# Designing a nanobody against an ANTAR domain protein

Target, an ANTAR domain-containing protein from Cryobacterium: MTIESRQQIRQSESWYNPQVHQATGVIIAQTHADPDEALRRLVGHAESTGCPVDAVAADVIARRITFT

Starting nanobody: QVQLVESGGGLVQPGGSLRLSCAASGFEFDLLAMAWFRQAPGKEREGVSWLDNSGRRATYVDSVKDRFTISRHNANNTVYLQMNMLKPEDTAIYYCAAIYSFRLLRGEEEYKYWGQGTQVTVSS

Folding the sequences together gives this model.
């Protein structure tokens, strides 16, 4: 299946963001947090820095950001 | 910061229908698990319906099953509760609630963000 644009995916009422799931996996490994806590840390960092969640997720995956 | 505003409440006769809307503003709607709760006068607030952040899993309290439908429309950051075959027992203030979560969380204590509520009155 061709990768759809983010806008098309959001309009489907059901979507999956692989970067967010991947980043939360990295955060879990760094902190031993459960998946929901990892998600909230990711979103909290994005909100506090004014960056989109997708950008923060990419930085976490690349280890440019580390959580402890 | 997530802000939630409910609308669509009102007075309806038994057997009637209403659709509640919950407009979300703030950060990353697509990552929010969403729920509807209600509180009848003199009673504890109770869960009504729950929807996960993907929109794929929905559940309902038994008393509203097959009458109420929760849905989300991510393009406009809105969650709906379609309420059919309304009964006087459905009379309550209805609240929209949200939390960042991959799970379908049922307890009201799990939810961080809350609207101010919209009144639904079912009376002849």
């Amino acid at each position: 299946m061709t990768i759809e644009s983010r806008q098309q995916i959001r309009q489907s009422e059901s979507w999956y963001n692989p970067q967010v799931h991947q980043a939360t996996g990295v955060i879990i490994a760094q902190t031993h947090a459960d998946p929901d806590e990892a998600l909230r840390r990711l979103v909290g960092h994005a909100e506090s820095t004014g960056c989109p969640v997708d950008a923060v997720a990419a930085d976490v995956i690349a280890r440019r950001i580390t959580f402890t | 910061q997530v802000q939630l505003v409910e609308s669509g409440g009102g007075l309806v006769q038994p057997g009637g229908s209403l659709r509640l809307s919950c407009a979300a503003s703030g950060f990353e709607f697509d990552l929010l698990a969403m729920a509807w709760f209600r509180q009848a006068p003199g009673k504890e607030r109770e869960g009504v319906s729950w929807l996960d952040n993907s929109g794929r899993r929905a559940t309902y309290v038994d008393s509203v099953k097959d009458r109420f439908t929760i849905s989300r429309h991510n393009a406009n950051n809105t969650v709906y509760l379609q309420m059919n075959m309304l009964k006087p027992e459905d009379t309550a203030i209805y609240y929209c609630a949200a939390i960042y979560s991959f799970r379908l969380l049922r307890g009201e204590e799990e939810y961080k963000y809350w609207g101010q509520g919209t009144q639904v009155t079912v009376s002849s």

The site is a helical face of the target, with a hydrophobic patch (L39, V43, V53), charged residues (D36, R40, E47) and a neighbouring loop around W15. Replacement positions always belong to the binder, numbered sequentially rather than by an antibody scheme. All structures and outcomes come from computation, with no lab measurement.

## Contacts across the three CDRs

The first design replaces D with Q at position 30, R with Y at 56 and F with L at 102. D30 forms a salt bridge with target R10, R56 hydrogen-bonds to target S14, and F102 lies against target H21, T24, P35 and L39. I'd call this a large loss for predicted binding. The salt bridge and hydrogen bond disappear, and leucine misses T24 and P35, suggesting that this spot suits a broader ring.

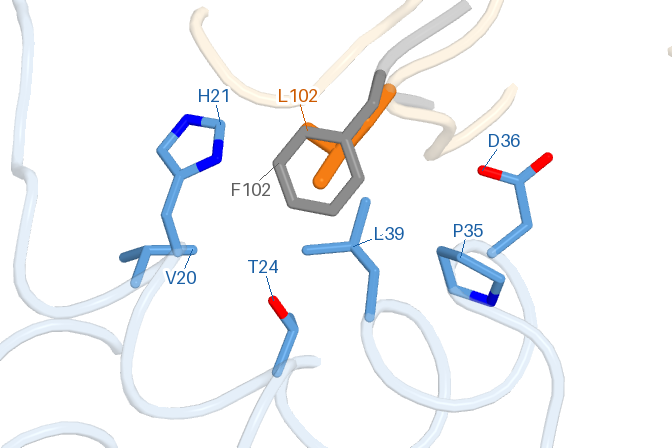
F to L at 102 near target H21, T24, P35 and L39, with the old side chain gray, the new one orange and the target blue. In every panel, a dashed line is a polar contact in that particular model; some don't hold up in repeat predictions, and the text doesn't count them.

Next come S to N at position 54, G to R at 55, S to Q at 101 and L to W at 105. S54 hydrogen-bonds with target S14 and S101 with target D36, while G55 and L105 make only glancing contact. The model predicts a steep fall in affinity. The binder shifts, W105 reaches target R6, Q7 and Q8, and Q101 makes no hydrogen bond to D36. The added bulk may not fit the original pose.

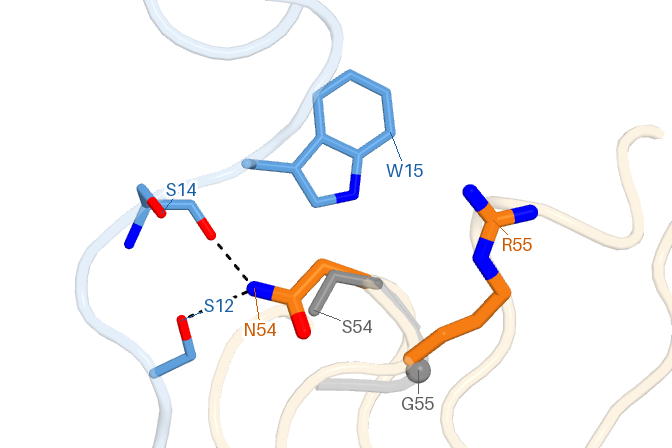
S to N at 54 and G to R at 55 near target S12, S14 and W15, with the old binder overlaid on the new pose.

The third design replaces E with N at position 28, D with S at 30, L with T at 32 and I with W at 99. E28 hydrogen-bonds to the backbone of target V53, D30 pairs with target R10, L32 is out of contact, and I99 rests against target R40. Predicted binding improves, and this becomes the parent sequence. N28 meets target V43, W99 stays against R40, and binder Y100 gains a hydrogen bond to target E47. The R10 salt bridge is evidently dispensable. Removing acid near E47 may help, though no replacement is isolated.

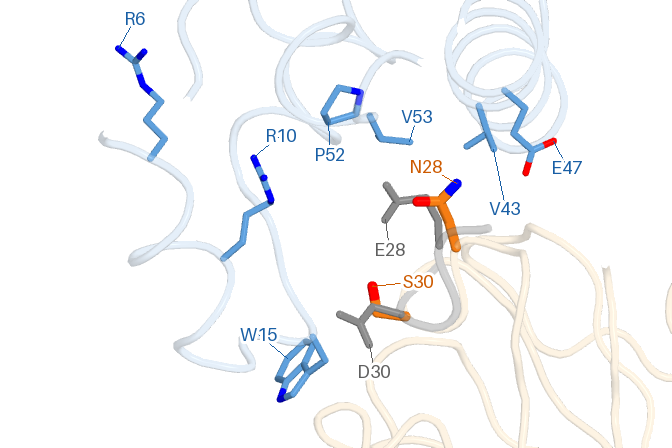
E to N at 28 and D to S at 30 near target R10, W15, V43, E47 and V53.

Now N goes to L at position 28, N to F at 53 and S to Q at 54. N28 touches target V43, and the other two graze target W15. I'd expect this design to bind less well than the parent. L28 adds target V53 and F53 reaches target H21, so the contacts do not explain the loss.

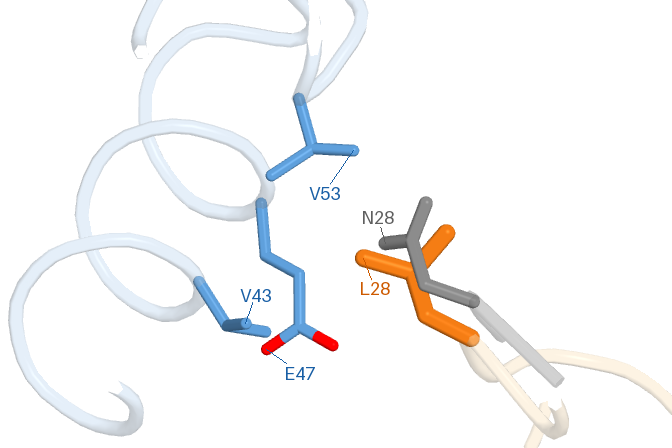
N to L at 28 beside target V43, E47 and V53.

## CDR3 and the helix carrying target D36

This design replaces W with L at position 99, S with Y at 101, F with K at 102 and R with H at 103. W99 covers target R40, F102 sits by target H21 and L39, and S101 and R103 both bond to target D36. Computed affinity drops sharply, and the model cannot place the binder reliably. Losing a ring and both side-chain partners of D36 probably removes too much.

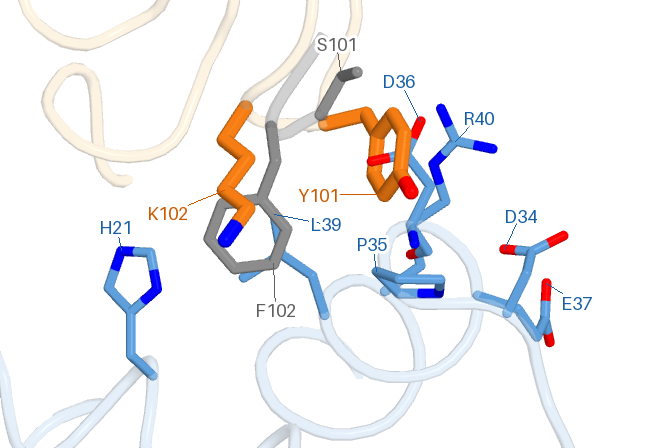
F to K at 102 and S to Y at 101, overlaid on the parent's pose near target H21, D36, L39 and R40.

The next replacements are S to L at position 30, Y to D at 100 and R to N at 103. S30 brushes target W15, Y100 covers target L39 and V43 while bonding to E47, and R103 pairs with target D36. Predicted binding deteriorates greatly, with no dependable pose. Aspartate would put a negative charge beside a hydrophobic patch and E47, and asparagine cannot form a salt bridge.

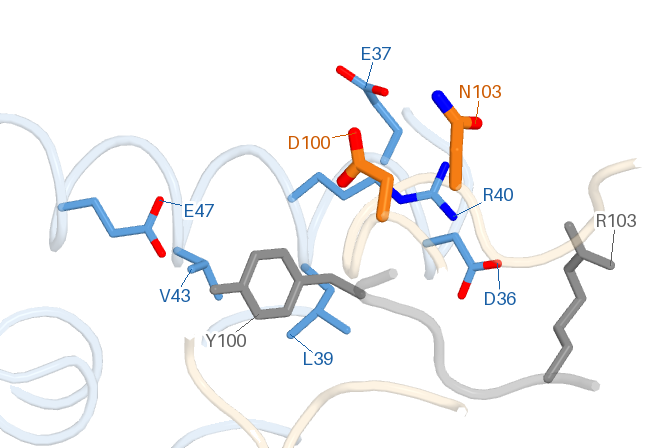
Y to D at 100 and R to N at 103, overlaid on the parent's pose near target D36, L39, V43 and E47.

Another design takes S to Y at position 30, L to F at 31, S to K at 101 and R to K at 103. S30 grazes target W15, L31 touches target V53, and the others bond to target D36. I'd rate it far weaker in predicted binding. F31 spreads onto target V20, L39 and V43, but neither lysine forms a salt bridge with D36, and K101 approaches the positive target R40. Charge alone seems no substitute for the original bonding geometry.

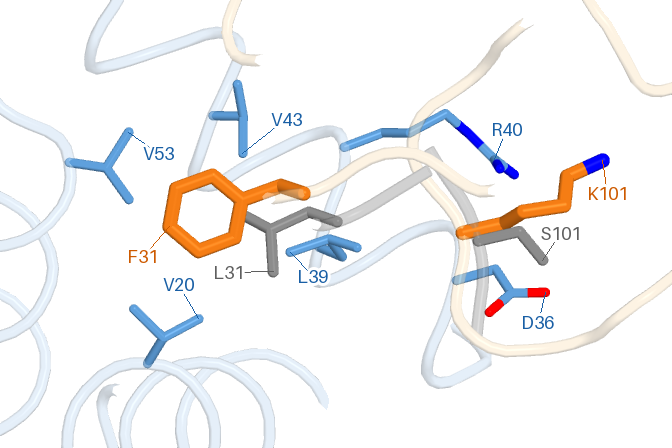
L to F at 31 and S to K at 101 near target V20, D36, L39, R40 and V43.

Next are S to H at position 101, F to S at 102 and R to K at 103, the stretch that holds target D36 and lies against H21, T24 and P35. A large loss of affinity is predicted, and the placement becomes uncertain. Serine is probably too small to cover the ring's surface.

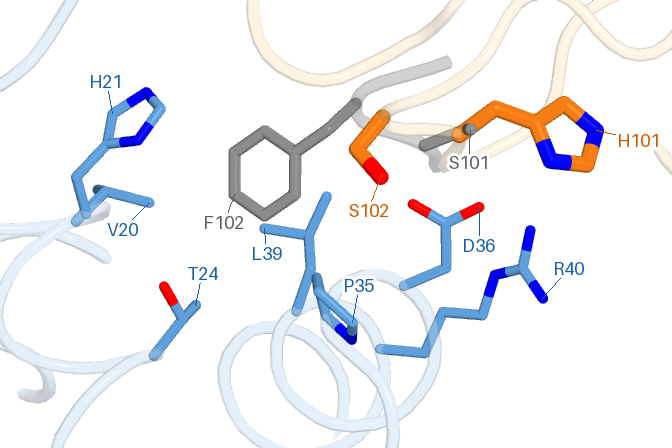
F to S at 102 and S to H at 101, overlaid on the parent's pose near target H21, T24, P35 and D36.

The following design replaces R with E at position 56, Y with F at 100, S with D at 101 and R with N at 103. R56 now touches target W15, Y100 bonds to target E47, and the last two bond to target D36. Modelled binding is much worse, with no trustworthy complex. Phenylalanine lacks tyrosine's hydroxyl, and D101 would likely repel D36.

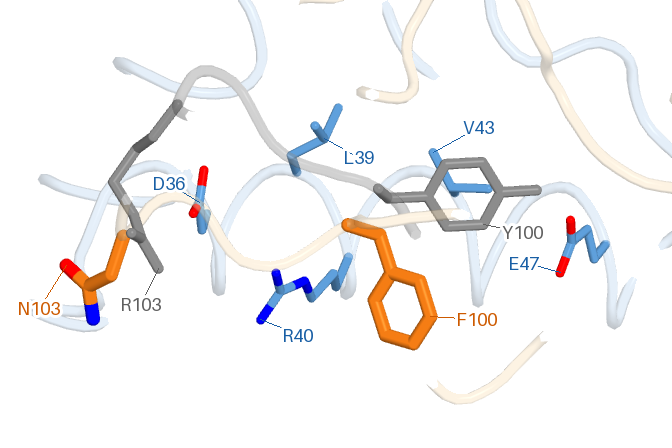
Y to F at 100 and R to N at 103, overlaid on the parent's pose near target D36, V43 and E47.

## The hydrophobic patch, target E47 and the W15 loop

Here N goes to E at position 28, A to S at 33 and N to R at 53. N28 touches target V43, A33 makes no lasting contact, and N53 skims target W15. I'd call this a predicted loss for binding. R53 lies against W15 and bonds to target H21, while E28 trades V43 for target V53. Repulsion from nearby target E47 may outweigh the new bond.

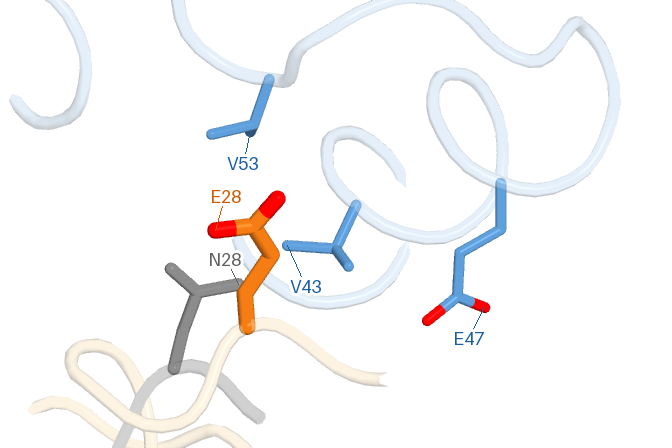
N to E at 28 beside target V43, E47 and V53.

The next design replaces F with Y at position 27, Y with R at 100 and Y with D at 113. All three are near target E47, but only Y100 bonds to it and covers target L39 and V43. Expected affinity falls far below the parent's, and the pose is unresolved. Arginine could pair with E47 but likely suits the hydrophobic patch poorly, and D113 may repel E47.

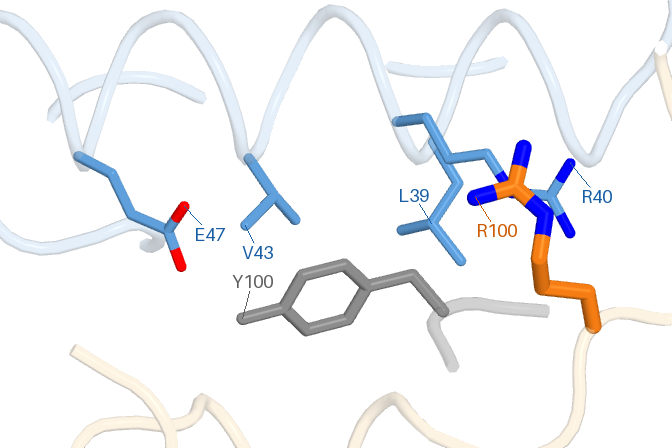
Y to R at 100, overlaid on the parent's pose near target L39, R40, V43 and E47.

Then come M to L at position 34, N to P at 53 and L to P at 104. Only N53 reaches the target, lightly, at W15. Predicted binding improves, and the design becomes the parent sequence. P53 settles against W15, and binder R103 no longer sits close to the like-charged target R40. Proline stacks well with aromatic rings, and both prolines may stiffen their loops, though the credit cannot be divided.

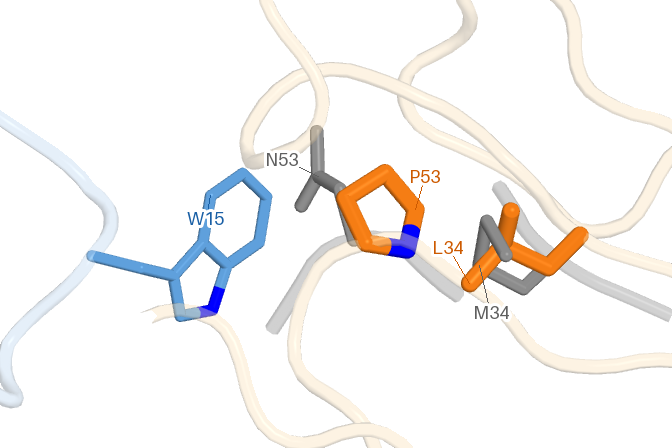
N to P at 53 and M to L at 34, with target W15.

## CDR3 near target H21, T24 and D36

This design replaces F with L at position 27, F with Y at 102 and L with I at 105. F27 grazes target E47, L105 grazes target D36 and R40, and F102 lies against target H21, T24, P35 and L39. I'd expect stronger binding, and it takes over as the parent sequence. Y102 keeps the ring's contacts, reaches target W15 and hydrogen-bonds to H21 and T24. Binder S30 also bonds to the W15 backbone. The new hydroxyl is the likeliest contributor, since L27 and I105 remain peripheral.

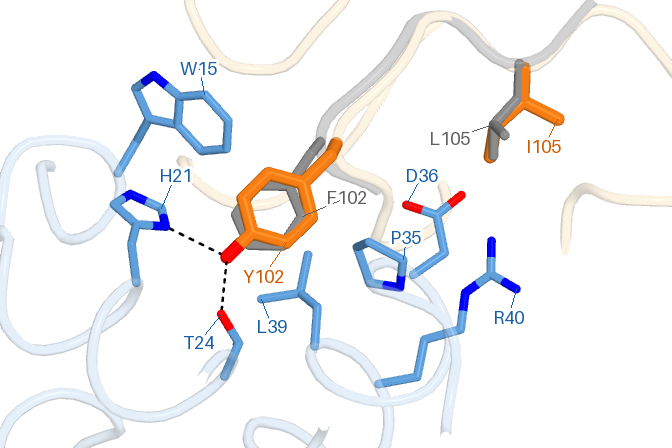
F to Y at 102 and L to I at 105 near target W15, H21, T24 and R40.

Next, Y goes to D at position 100, Y to T at 102 and R to K at 103. These residues bond to target E47, to target H21 and T24, and to target D36, respectively. The model predicts a severe loss of affinity and finds no convincing pose. Threonine retains a hydroxyl but probably lacks the reach, and both aromatic surfaces are gone.

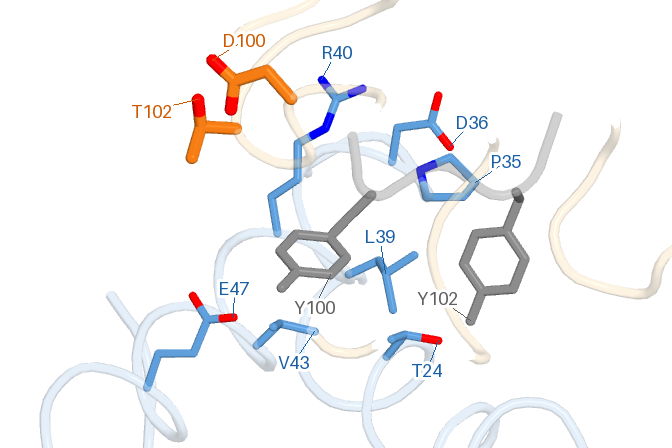
Y to T at 102 and Y to D at 100, overlaid on the parent's pose near target T24, L39, V43 and E47.

Another design replaces N with E at position 28, S with D at 30, W with V at 99 and Y with F at 102. N28 now bonds to target E47, S30 to the backbone of target S14 and W15, and Y102 to target H21 and T24, while W99 covers target R40. Computed binding deteriorates greatly. D30 bonds to S14, but the other bonds named vanish and V99 hardly reaches R40. Binder L31 also loses target S14, W15 and L39, suggesting that CDR1 is less well seated.

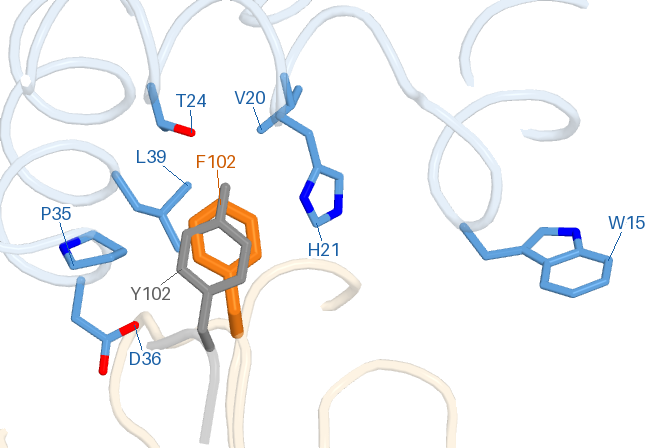
Y to F at 102 near target W15, H21, T24 and L39.

The next replacements are W to S at position 99, Y to Q at 102 and R to Y at 103, which engage target R40, H21 and D36, respectively. I'd call this a major predicted loss, with no reliable placement. Serine and glutamine probably cannot stand in for the rings, and tyrosine offers D36 no countercharge.

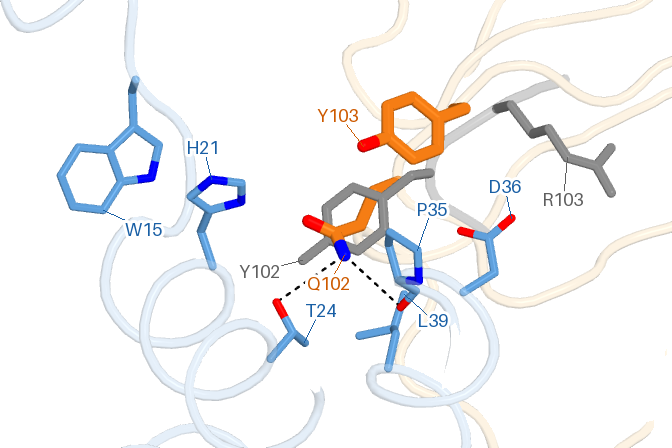
Y to Q at 102 and R to Y at 103 near target H21, T24 and D36.

## Target D36 and the W15 loop

This design replaces L with K at position 31, S with M at 54 and S with N at 101. L31 spans target S14, W15, L39 and V53, S54 touches W15, and S101 bonds to target D36. Predicted affinity falls steeply, and the binder's position is uncertain. Lysine would bring charge into largely hydrophobic surroundings, and asparagine may crowd D36.

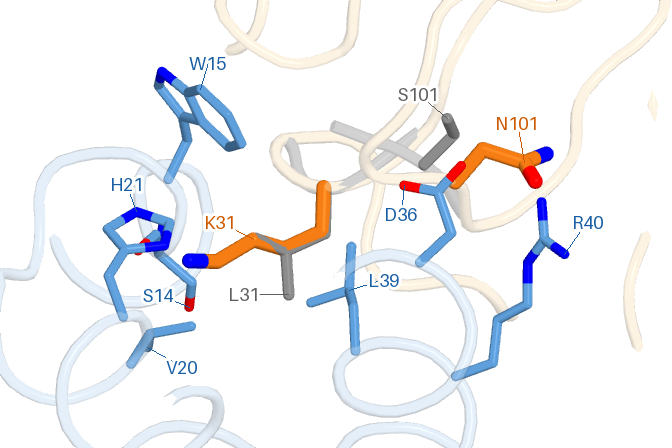
L to K at 31 and S to N at 101, overlaid on the parent's pose near target W15, D36 and L39.

Then L goes to P at position 27, S to I at 101 and I to E at 105. L27 and I105 skim target E47 and R40, respectively, and S101 bonds to target D36. Modelled binding is far poorer, again without a settled pose. Isoleucine cannot supply serine's hydrogen bond, and proline may distort CDR1.

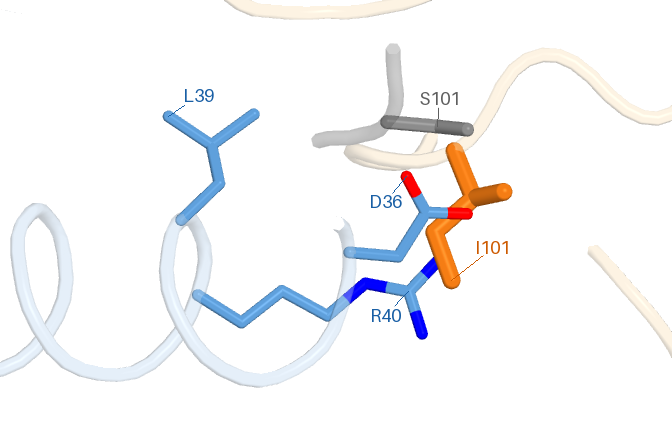
S to I at 101, overlaid on the parent's pose near target D36, L39 and R40.

Now N goes to E at position 28, S to D at 30, P to S at 53 and Y to F at 102. N28 bonds to target E47, S30 and P53 engage target W15, and Y102 bonds to target H21 and T24. I'd expect much weaker binding. Those contacts disappear, and binder L31 and S54 also leave W15. The acids may be unwelcome near target E47 and E13, with the lost proline and hydroxyl loosening the hold further.

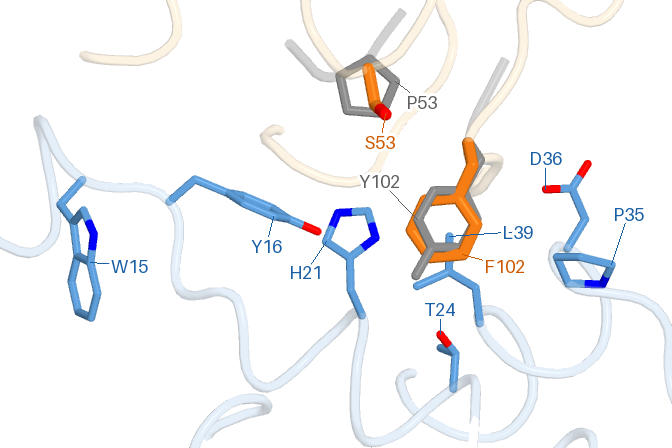
Y to F at 102 and P to S at 53 near target W15, H21 and T24.

## What the target wants

The best design is the one that introduces L27, Y102 and I105. It also carries N28, S30, T32, L34, P53, W99 and P104, and is predicted to bind far better than the start, with a confidently modelled interface.

Final sequence: QVQLVESGGGLVQPGGSLRLSCAASGLNFSLTALAWFRQAPGKEREGVSWLDPSGRRATYVDSVKDRFTISRHNANNTVYLQMNMLKPEDTAIYYCAAWYSYRPIRGEEEYKYWGQGTQVTVSS

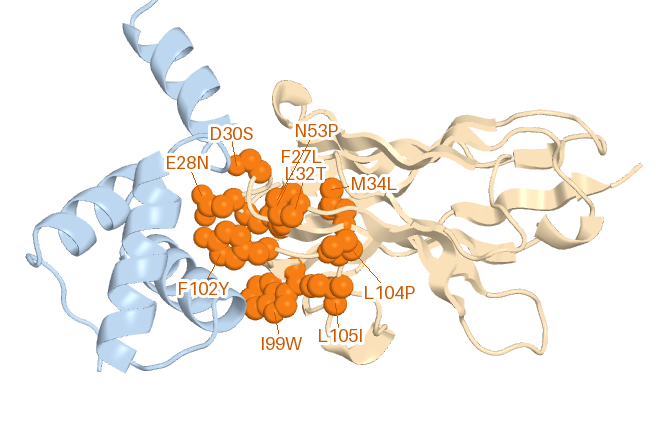
The final complex, with the target pale blue, the binder pale orange and side chains that differ from the start as orange spheres.

The predictions favor an interface carried by binder positions 99 to 103. They favor tryptophan at 99 against target R40, and tyrosines at 100 and 102, whose rings cover hydrophobic surface while their hydroxyls can bond to target E47 and to H21 and T24. Target D36 is best served by a small serine at 101 and an arginine at 103.

Around that core, they favor neutral polar residues at 28 and 30, leucine at 31 on the hydrophobic patch, and proline at 53 against target W15. They disfavor acids at 28 and 30, loss of either tyrosine ring, anything larger at 101, and even lysine at 103. Because every design changes several residues together, these preferences remain inferences from combinations.